The target is a carrier domain-containing protein from Microbacteriaceae.

Target sequence: MDQDQQTRATAVALADPSTEDAVRRALADHGRLTVDAWDVASIADLYALGLTSHATVNVMLAVENELDVEFPDAVLNRSTFATVESIVHAAGLAS

Starting nanobody, numbered sequentially along the chain: EVQLVESGGGVVQPGGSLRLSCAASGFTSGIPLMYWYRQAAGIERELIASITVGGETDYVDSVKGRFTISRDNSENTMYLQMNSLRAEDTGLYYCAAIRSRIGGLPRILYWGQGTLVTVSS

Modelled complex:
Amino acid sequence: MDQDQQTRATAVALADPSTEDAVRRALADHGRLTVDAWDVASIADLYALGLTSHATVNVMLAVENELDVEFPDAVLNRSTFATVESIVHAAGLAS
Amino acid sequence: EVQLVESGGGVVQPGGSLRLSCAASGFTSGIPLMYWYRQAAGIERELIASITVGGETDYVDSVKGRFTISRDNSENTMYLQMNSLRAEDTGLYYCAAIRSRIGGLPRILYWGQGTLVTVSS
Repeated sequence: MDQDQQTRATAVALADPSTEDAVRRALADHGRLTVDAWDVASIADLYALGLTSHATVNVMLAVENELDVEFPDAVLNRSTFATVESIVHAAGLAS
Repeated sequence: EVQLVESGGGVVQPGGSLRLSCAASGFTSGIPLMYWYRQAAGIERELIASITVGGETDYVDSVKGRFTISRDNSENTMYLQMNSLRAEDTGLYYCAAIRSRIGGLPRILYWGQGTLVTVSS
């Protein structure tokens, strides 16, 4: 019982569709990617698809502002913005 | 009132060094992220280096190994040590920062006025 409850709660928090939608919207609006952000595989390398260092700042701010959260300092690095999956994970740690 | 004030720009020869400073004031909630941007004539501003309040840094490839960003959290001051300067480093250098969130207010990027760096032989 306890392991199932913890696992489901953790999975639900990490898989929140509104978080992923906010991330993809931020990428669509600010990422300047070479492809449609809504079509990007969650593990695809965003830097290879055109995400610049400046664009990561705009994406970060857009995600924070839409979700009304602040990314923890520990996740404010280049690797966090490498994929949709990593941004969604980092946003799930935000408060 | 939030302010970012850059200083330390000037004229140097290729191969020379400069150290830029950015003094931040009015950020009562803290400054988790600070940045250096530069802008050459006719080009959009380019983010060149970043530093978190925890001291983690990141650089664009064109300055990696030549520029070092640092900050003094007790003085809310950020620095950019620029070594091995090249003509293409000429431009207006801007300090930028994001403050910690206050209530439900959106976070925005705050800008300084810039300090000019000219690298000419």

All structures and outcomes here come from computed predictions, not from measurements of affinity.

## Step 1: P106G/R107L

In the binder's CDR3, P106 only grazed target N65, while R107 formed salt bridges with target E64 and E70. With glycine and leucine in their places, predicted affinity fell sharply relative to the starting design, and no reliable binding pose emerged. Leucine cannot pair with the glutamates, and glycine may have loosened the loop, so either edit could have contributed.

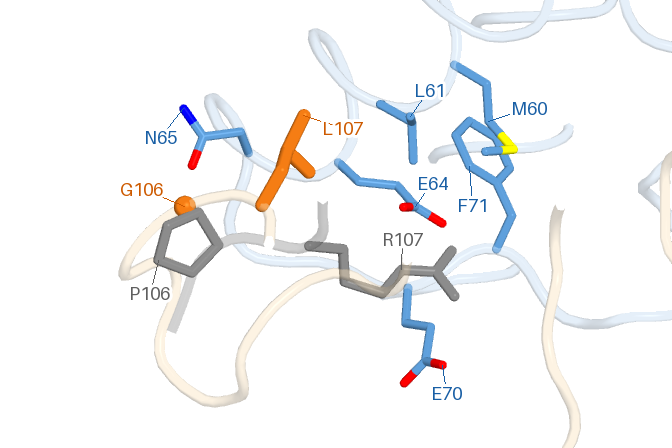
R107L and P106G near target E64, N65 and E70, with old side chains in gray, new ones in orange and target residues in blue. Only one of the repeated predictions is pictured each time, with dashes for its possible hydrogen bonds; the text follows the consensus of the predictions, so the two can differ.

## Step 2: D58S/S100G

Binder D58, in CDR2, lay against target R78, and S100, in CDR3, brushed target E70. Predicted binding was greatly reduced, and the starting design remained the current lead. The variant could not be placed with confidence. Trimming both side chains may have removed useful polar groups, including a negative charge beside the target arginine.

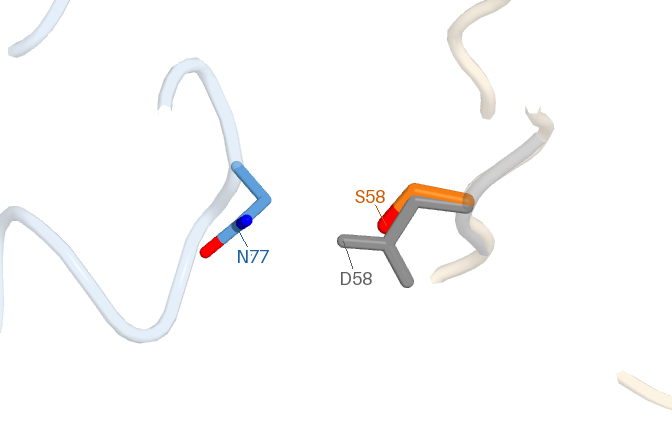
D58S near target N77, with the old binder laid onto the new pose.

## Step 3: P106L/R107Y

These edits replaced the proline beside target N65 and the arginine that bridged target E64 and E70. The pair was expected to reduce affinity severely, and the modelled complex was uncertain. Tyrosine can donate a hydrogen bond, but it lacks the positive charge that probably suited this acidic patch.

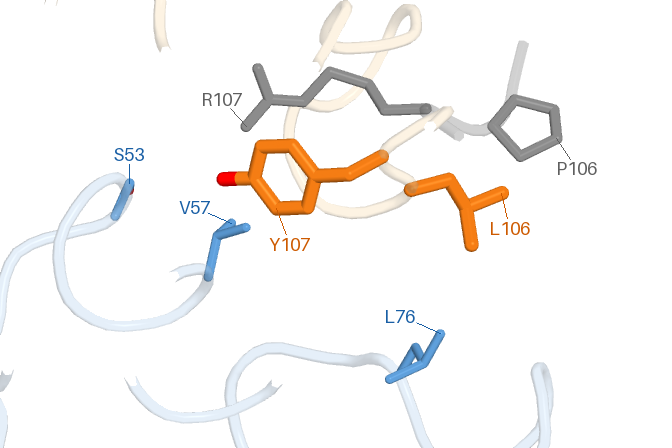
R107Y and P106L with target S53, V57 and L76, the old binder superposed on the new pose.

## Step 4: S100H/R101K

Binder S100 scarcely reached target E70. R101 ran along target D68, V69 and E70, with a salt bridge to D68, a hydrogen bond to the V69 backbone and another from its own backbone to E70. Predicted affinity rose, and this variant became the current lead.

H100 now hydrogen-bonded to target E70. K101 kept the backbone bond to E70 and the packing on V69, but met D68 through that residue's backbone instead of a salt bridge. Elsewhere, binder D58 gained a bond to the target R78 backbone and binder W111 replaced L47 against target H54, while binder R107 lost its E70 salt bridge. Histidine's longer reach may have helped, though the edits were not separated.

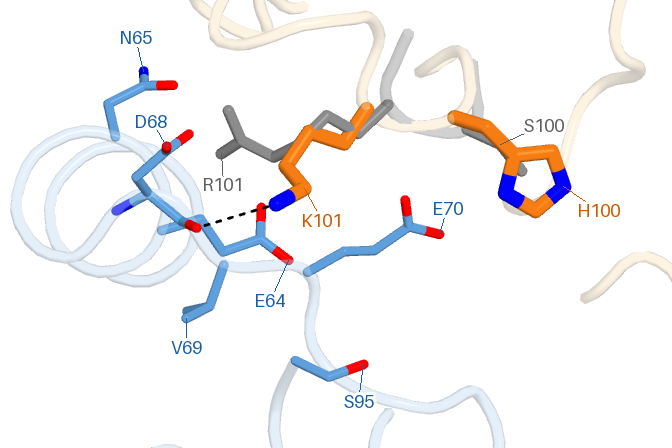
R101K and S100H beside target D68, V69, E70 and S95.

## Step 5: P106N/R107M

In the current lead, P106 skimmed target N65. R107 paired with target E64, rested on E70 and bonded through its backbone to N65. Predicted affinity dropped steeply after the edits, with no dependable pose. Methionine retains much of arginine's length, so the missing charge was a likely cause, alongside the loss of proline.

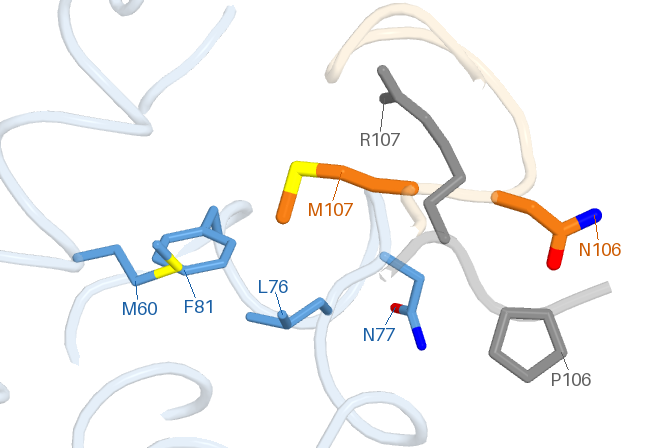
R107M and P106N with target M60, L76, N77 and F81, the old binder overlaid on the new pose.

## Step 6: G104N/P106Y

Both CDR3 residues made only glancing contact, G104 with target D68 and P106 with target N65. Predicted binding was much reduced, and the binder's position was left unresolved. Such light contacts do not explain the loss. Glycine and proline have unusual backbone preferences, so the loop's shape may have changed.

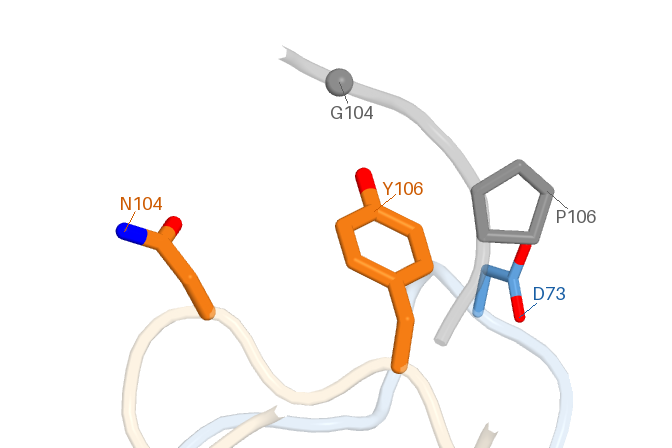
P106Y and G104N with target D73, the old binder laid onto the new pose.

## Step 7: I98E/P106D

Binder I98 made a hydrophobic contact with target L61, and P106 sat at the edge of target N65. The two acidic replacements were expected to reduce affinity greatly, and no convincing complex formed. A carboxylate is a poor partner for leucine, and the added negative charge may also have been repelled by target E64 and E70.

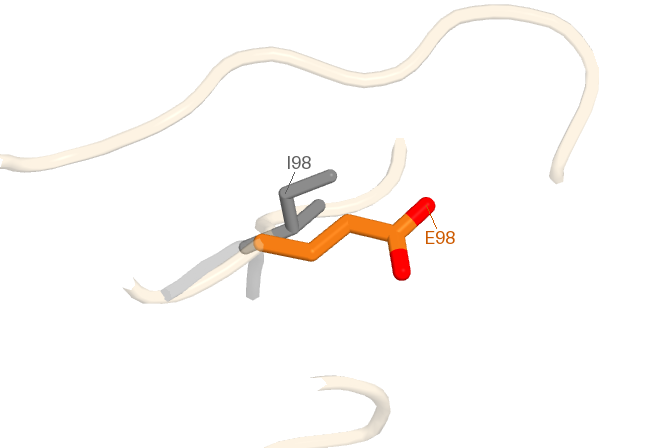
I98E with the old binder superposed on the new pose and no target residue close enough to draw.

## Step 8: G104K/P106Q

Lysine replaced the glycine that grazed target D68, and glutamine the proline that grazed target N65. Predicted affinity fell far below that of the current lead.

Q106 packed against target N65 and binder R107 regained its E70 salt bridge, but K104 found no steady partner. Binder K101 lost its D68 backbone bond and V69 packing, and binder D58 its bond to target R78. The edits may have shifted the loop enough to unseat K101.

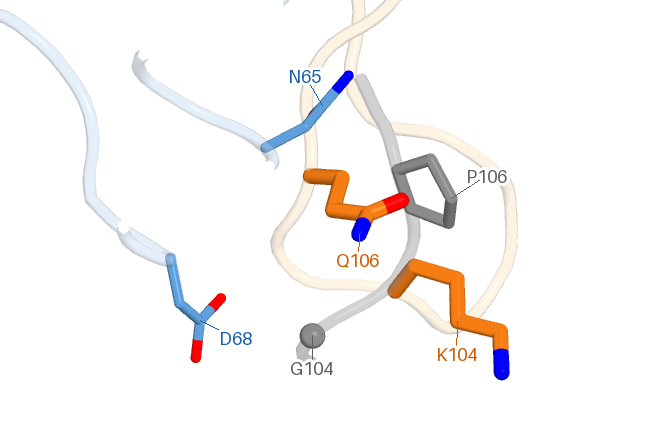
P106Q and G104K beside target N65 and D68.

## Step 9: L33I/I98W

Binder L33, in CDR1, nestled against target M60 and L76, while I98 met target L61. Predicted binding was heavily reduced, and the pose could not be trusted. Both replacements are hydrophobic, which suggests a problem of shape: isoleucine branches closer to the backbone than leucine, and tryptophan needs much more room than isoleucine.

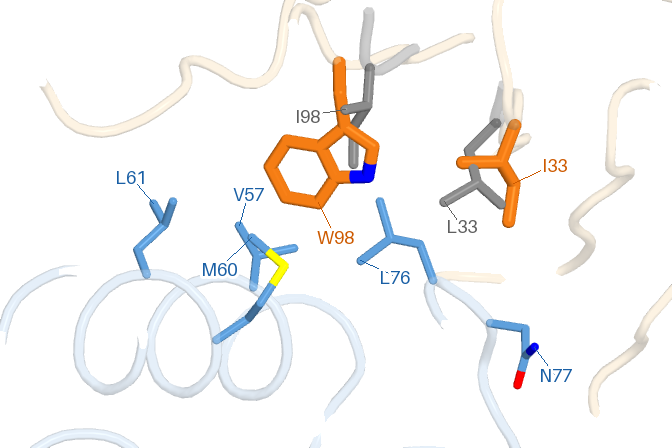
I98W and L33I with target V57, M60, L61 and L76, the old binder overlaid on the new pose.

## Step 10: P32S/D58E

Binder P32, in CDR1, lightly touched target E70 and D73, and D58 hydrogen-bonded to the backbone of target R78. This pair was expected to enhance affinity, and both edits were carried into the current lead.

S32 hydrogen-bonded to target E70. E58 kept the R78 bond and added packing against target N77, and binder K101 gained a bond to the backbone of target S95. Serine supplies a donor that proline lacks, and glutamate reaches farther than aspartate, so either could account for the gain.

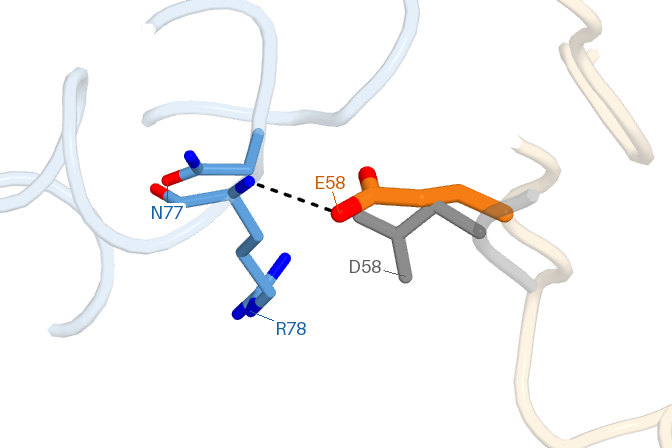
D58E beside target N77 and R78.

## Step 11: T52H/L109V

Binder T52, in CDR2, rested against target D73, and L109, in CDR3, against target V57. Predicted affinity fell a long way, leaving no well-defined pose. Histidine may have crowded the surface around D73, while the shorter valine may have fallen short of V57.

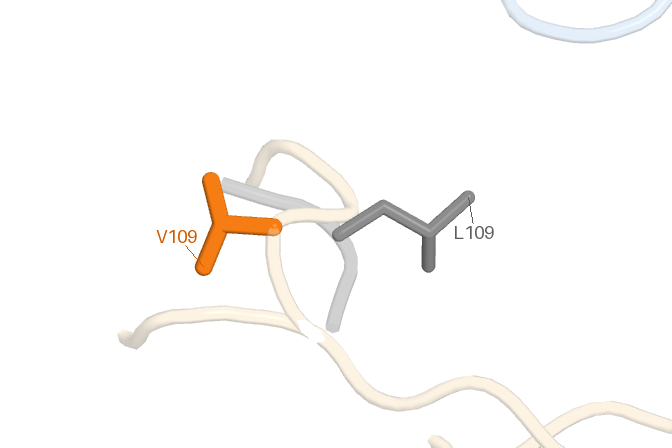
L109V with the old binder laid onto the new pose and no target residue near enough to show.

## Step 12: K101R/L109Q

Binder K101 lay along target V69 and E70, bonded to the backbones of target D68 and S95, and held E70 through its own backbone. L109 covered target V57. Predicted binding was strongly reduced.

R101 formed a salt bridge with target D68 but lacked the S95 bond, Q109 only skimmed target V57 and L61, and binder S32 lost its bond to E70. A polar amide probably suited the hydrophobic patch poorly, although the return to arginine may have added to the loss.

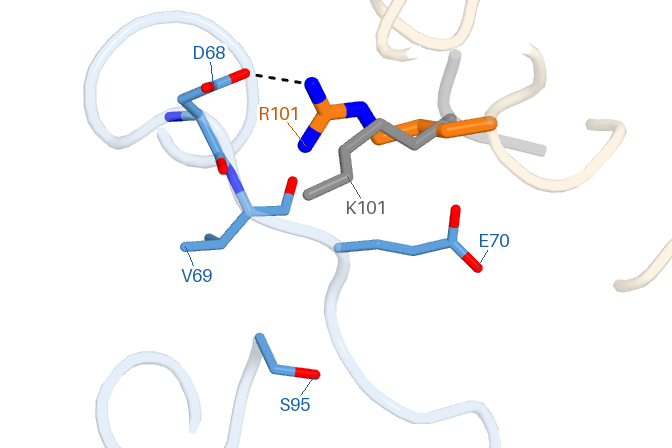
K101R among target D68, V69, E70 and S95.

## Step 13: E56I/I108K

Binder E56, in CDR2, had no lasting contact with the target, and I108, in CDR3, just reached target L61. Predicted binding was improved, and the variant became the current lead.

I56 packed against target D73, and binder T52 gained a hydrogen bond to the same aspartate. K108 stayed marginal to L61. Replacing a negative charge near D73 with a packing surface is a plausible explanation, but the lysine could also have helped by complementing an acidic target.

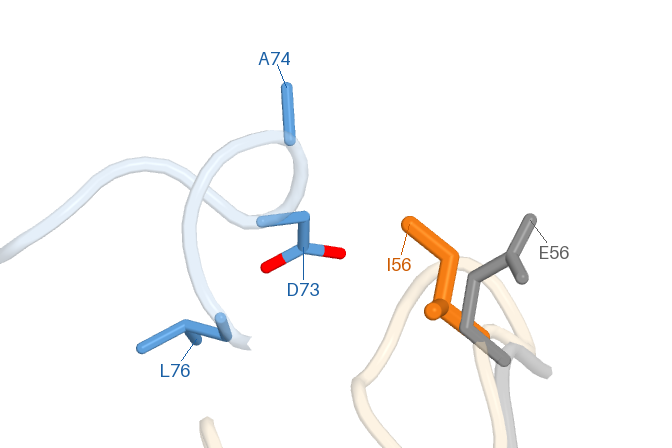
E56I beside target D73, A74 and L76.

## Step 14: K101V/G103A

Binder K101 stretched across target V69 and E70 and bonded to the backbones of D68 and S95, whereas G103 merely brushed D68. Predicted affinity fell. V101 retained the packing and backbone bond at target E70 but none of lysine's other contacts, A103 remained peripheral, and binder L47 lost its packing on target H54. Valine probably lacked the reach and the donor group that this position used.

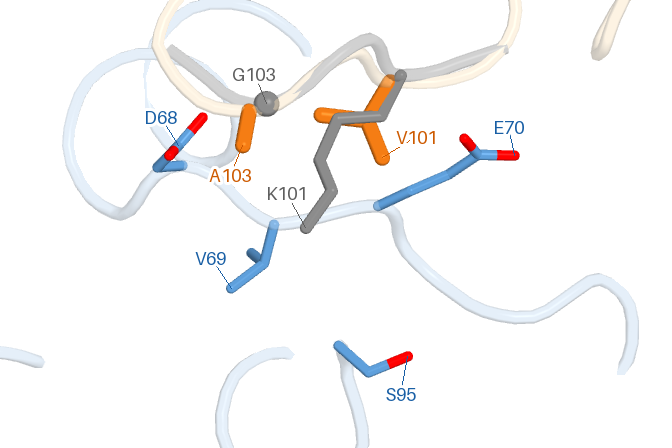
K101V and G103A near target D68, V69, E70 and S95.

## Step 15: Y35W/R107Y

Binder Y35, in CDR1, leaned on target V57, and R107 engaged target E64, N65 and E70. Together the edits were expected to reduce affinity drastically, and the binder found no credible placement. The result fitted the earlier losses on replacing R107, though tryptophan's bulk may also have interfered.

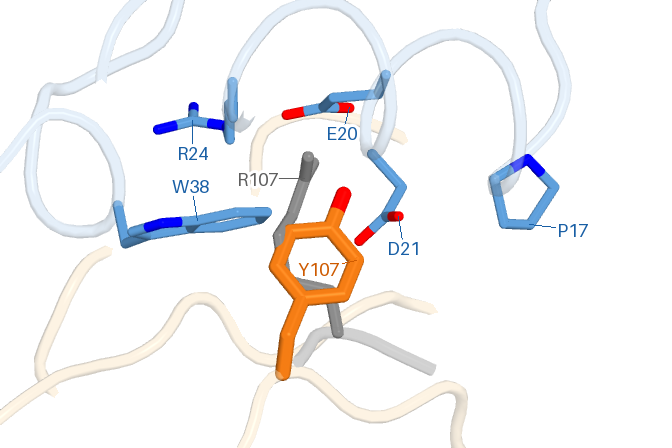
R107Y with target E20, D21, R24 and W38, the old binder superposed on the new pose.

## Step 16: I56P/G104V

Binder I56 sat against target D73, and the backbone of G104 by now hydrogen-bonded to target D68. Predicted binding was reduced.

P56 made no stable contact, and binder T52 lost both its bond and its packing at target D73. V104 packed against target D68, where binder K101 traded its hydrogen bond for packing and a salt bridge. Proline may have distorted CDR2, and the rearranged CDR3 may have carried its own cost.

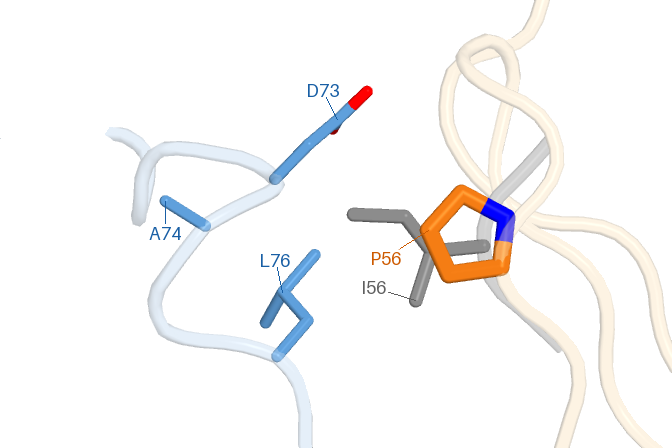
I56P near target D73, A74 and L76.

## Step 17: S32P/E58D

These edits restored two starting residues, replacing the serine bonded to target E70 and the glutamate lying on target N77. Predicted affinity declined sharply.

P32 lost the E70 bond, although D58 touched target N77 and R78 and bonded to the R78 backbone. Binder T52 lost its D73 bond, and binder K101 gave up its S95 bond and E70 packing while gaining a D68 salt bridge. Since position 58 remained well engaged, losing serine seems the likelier cause, but only the pair was tested.

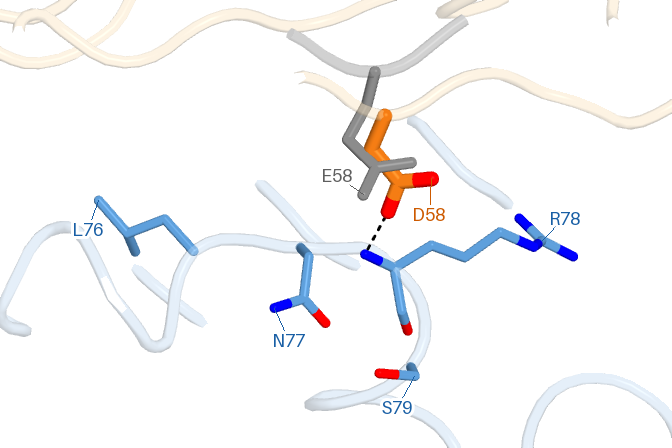
E58D beside target L76, N77, R78 and S79.

## Step 18: Y35F/P106K

Binder Y35 contacted target V57, and P106 lay just within reach of target N65. Predicted binding was essentially unchanged, so the current lead was kept.

F35 preserved the V57 contact and K106 packed against N65. Binder K101 gained packing on target D68 but lost its bonds to the D68 and S95 backbones. The tyrosine hydroxyl and the proline both appeared dispensable here, which suggests that earlier losses involving position 106 arose from the partner edit or the particular replacement.

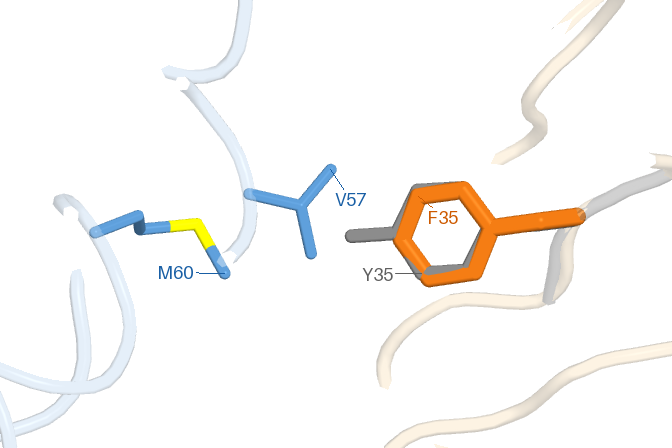
Y35F beside target V57 and M60.

## Step 19: I98L/R107L

Binder I98 abutted target L61, while R107 formed its salt bridge with target E64 and also contacted N65 and E70. With leucine at both positions, predicted affinity fell steeply and no reliable pose remained. The lost positive charge was again the likely cause, although altered branching at position 98 could have mattered.

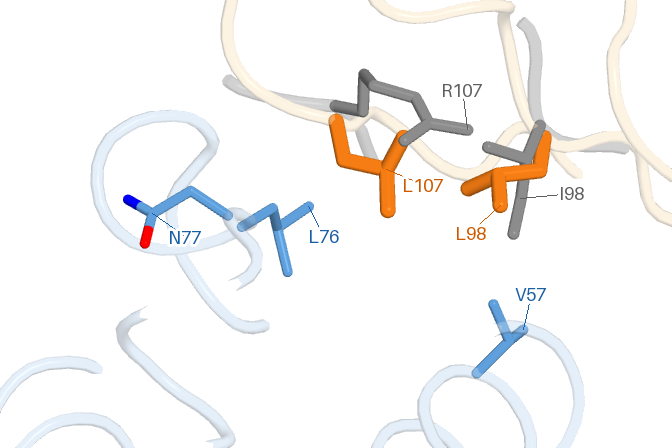
R107L and I98L with target V57, L76 and N77, the old binder overlaid on the new pose.

## The overall lead and what the predictions favor

The best design was the variant from step 13, carrying P32S/E56I/D58E/S100H/R101K/I108K. Its predicted binding was far better than that of the start, and its interface was modelled with confidence.

Final sequence: EVQLVESGGGVVQPGGSLRLSCAASGFTSGISLMYWYRQAAGIERELIASITVGGITEYVDSVKGRFTISRDNSENTMYLQMNSLRAEDTGLYYCAAIRHKIGGLPRKLYWGQGTLVTVSS

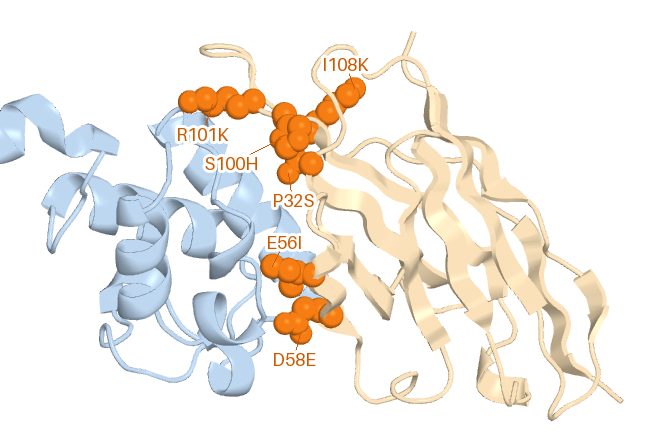
The whole final complex, with the target in pale blue, the binder in pale orange and side chains that differ from the start as orange spheres.

Against the target's acidic stretch from E64 to E70, the predictions favor well-placed positive charges and hydrogen-bond donors: binder R107 at E64, K101 along D68 to E70, and H100 and S32 at E70. Every variant that replaced R107 lost its pose, and every one that replaced binder G104 had lower predicted affinity, though each also carried a second edit.

Over target V57, M60, L61 and L76, they favor closely fitting hydrophobic side chains: binder L33, I98 and L109, with tyrosine or phenylalanine at 35. In CDR2, they favor the uncharged T52 and I56 beside target D73, which the binder's G54 backbone also bonds, and E58 against target N77. The framework completes the modelled interface, with Y37, L47 and W111 around target H54 and E44 paired with target R32, although none of these was edited.

The predictions argue against removing the charge at binder position 107, putting polar groups at 98 or 109, shortening K101, adding bulky rings at 35, 52 or 98, or placing proline at 32 or 56. Because all edits came in pairs, each of these single-position preferences remains an inference.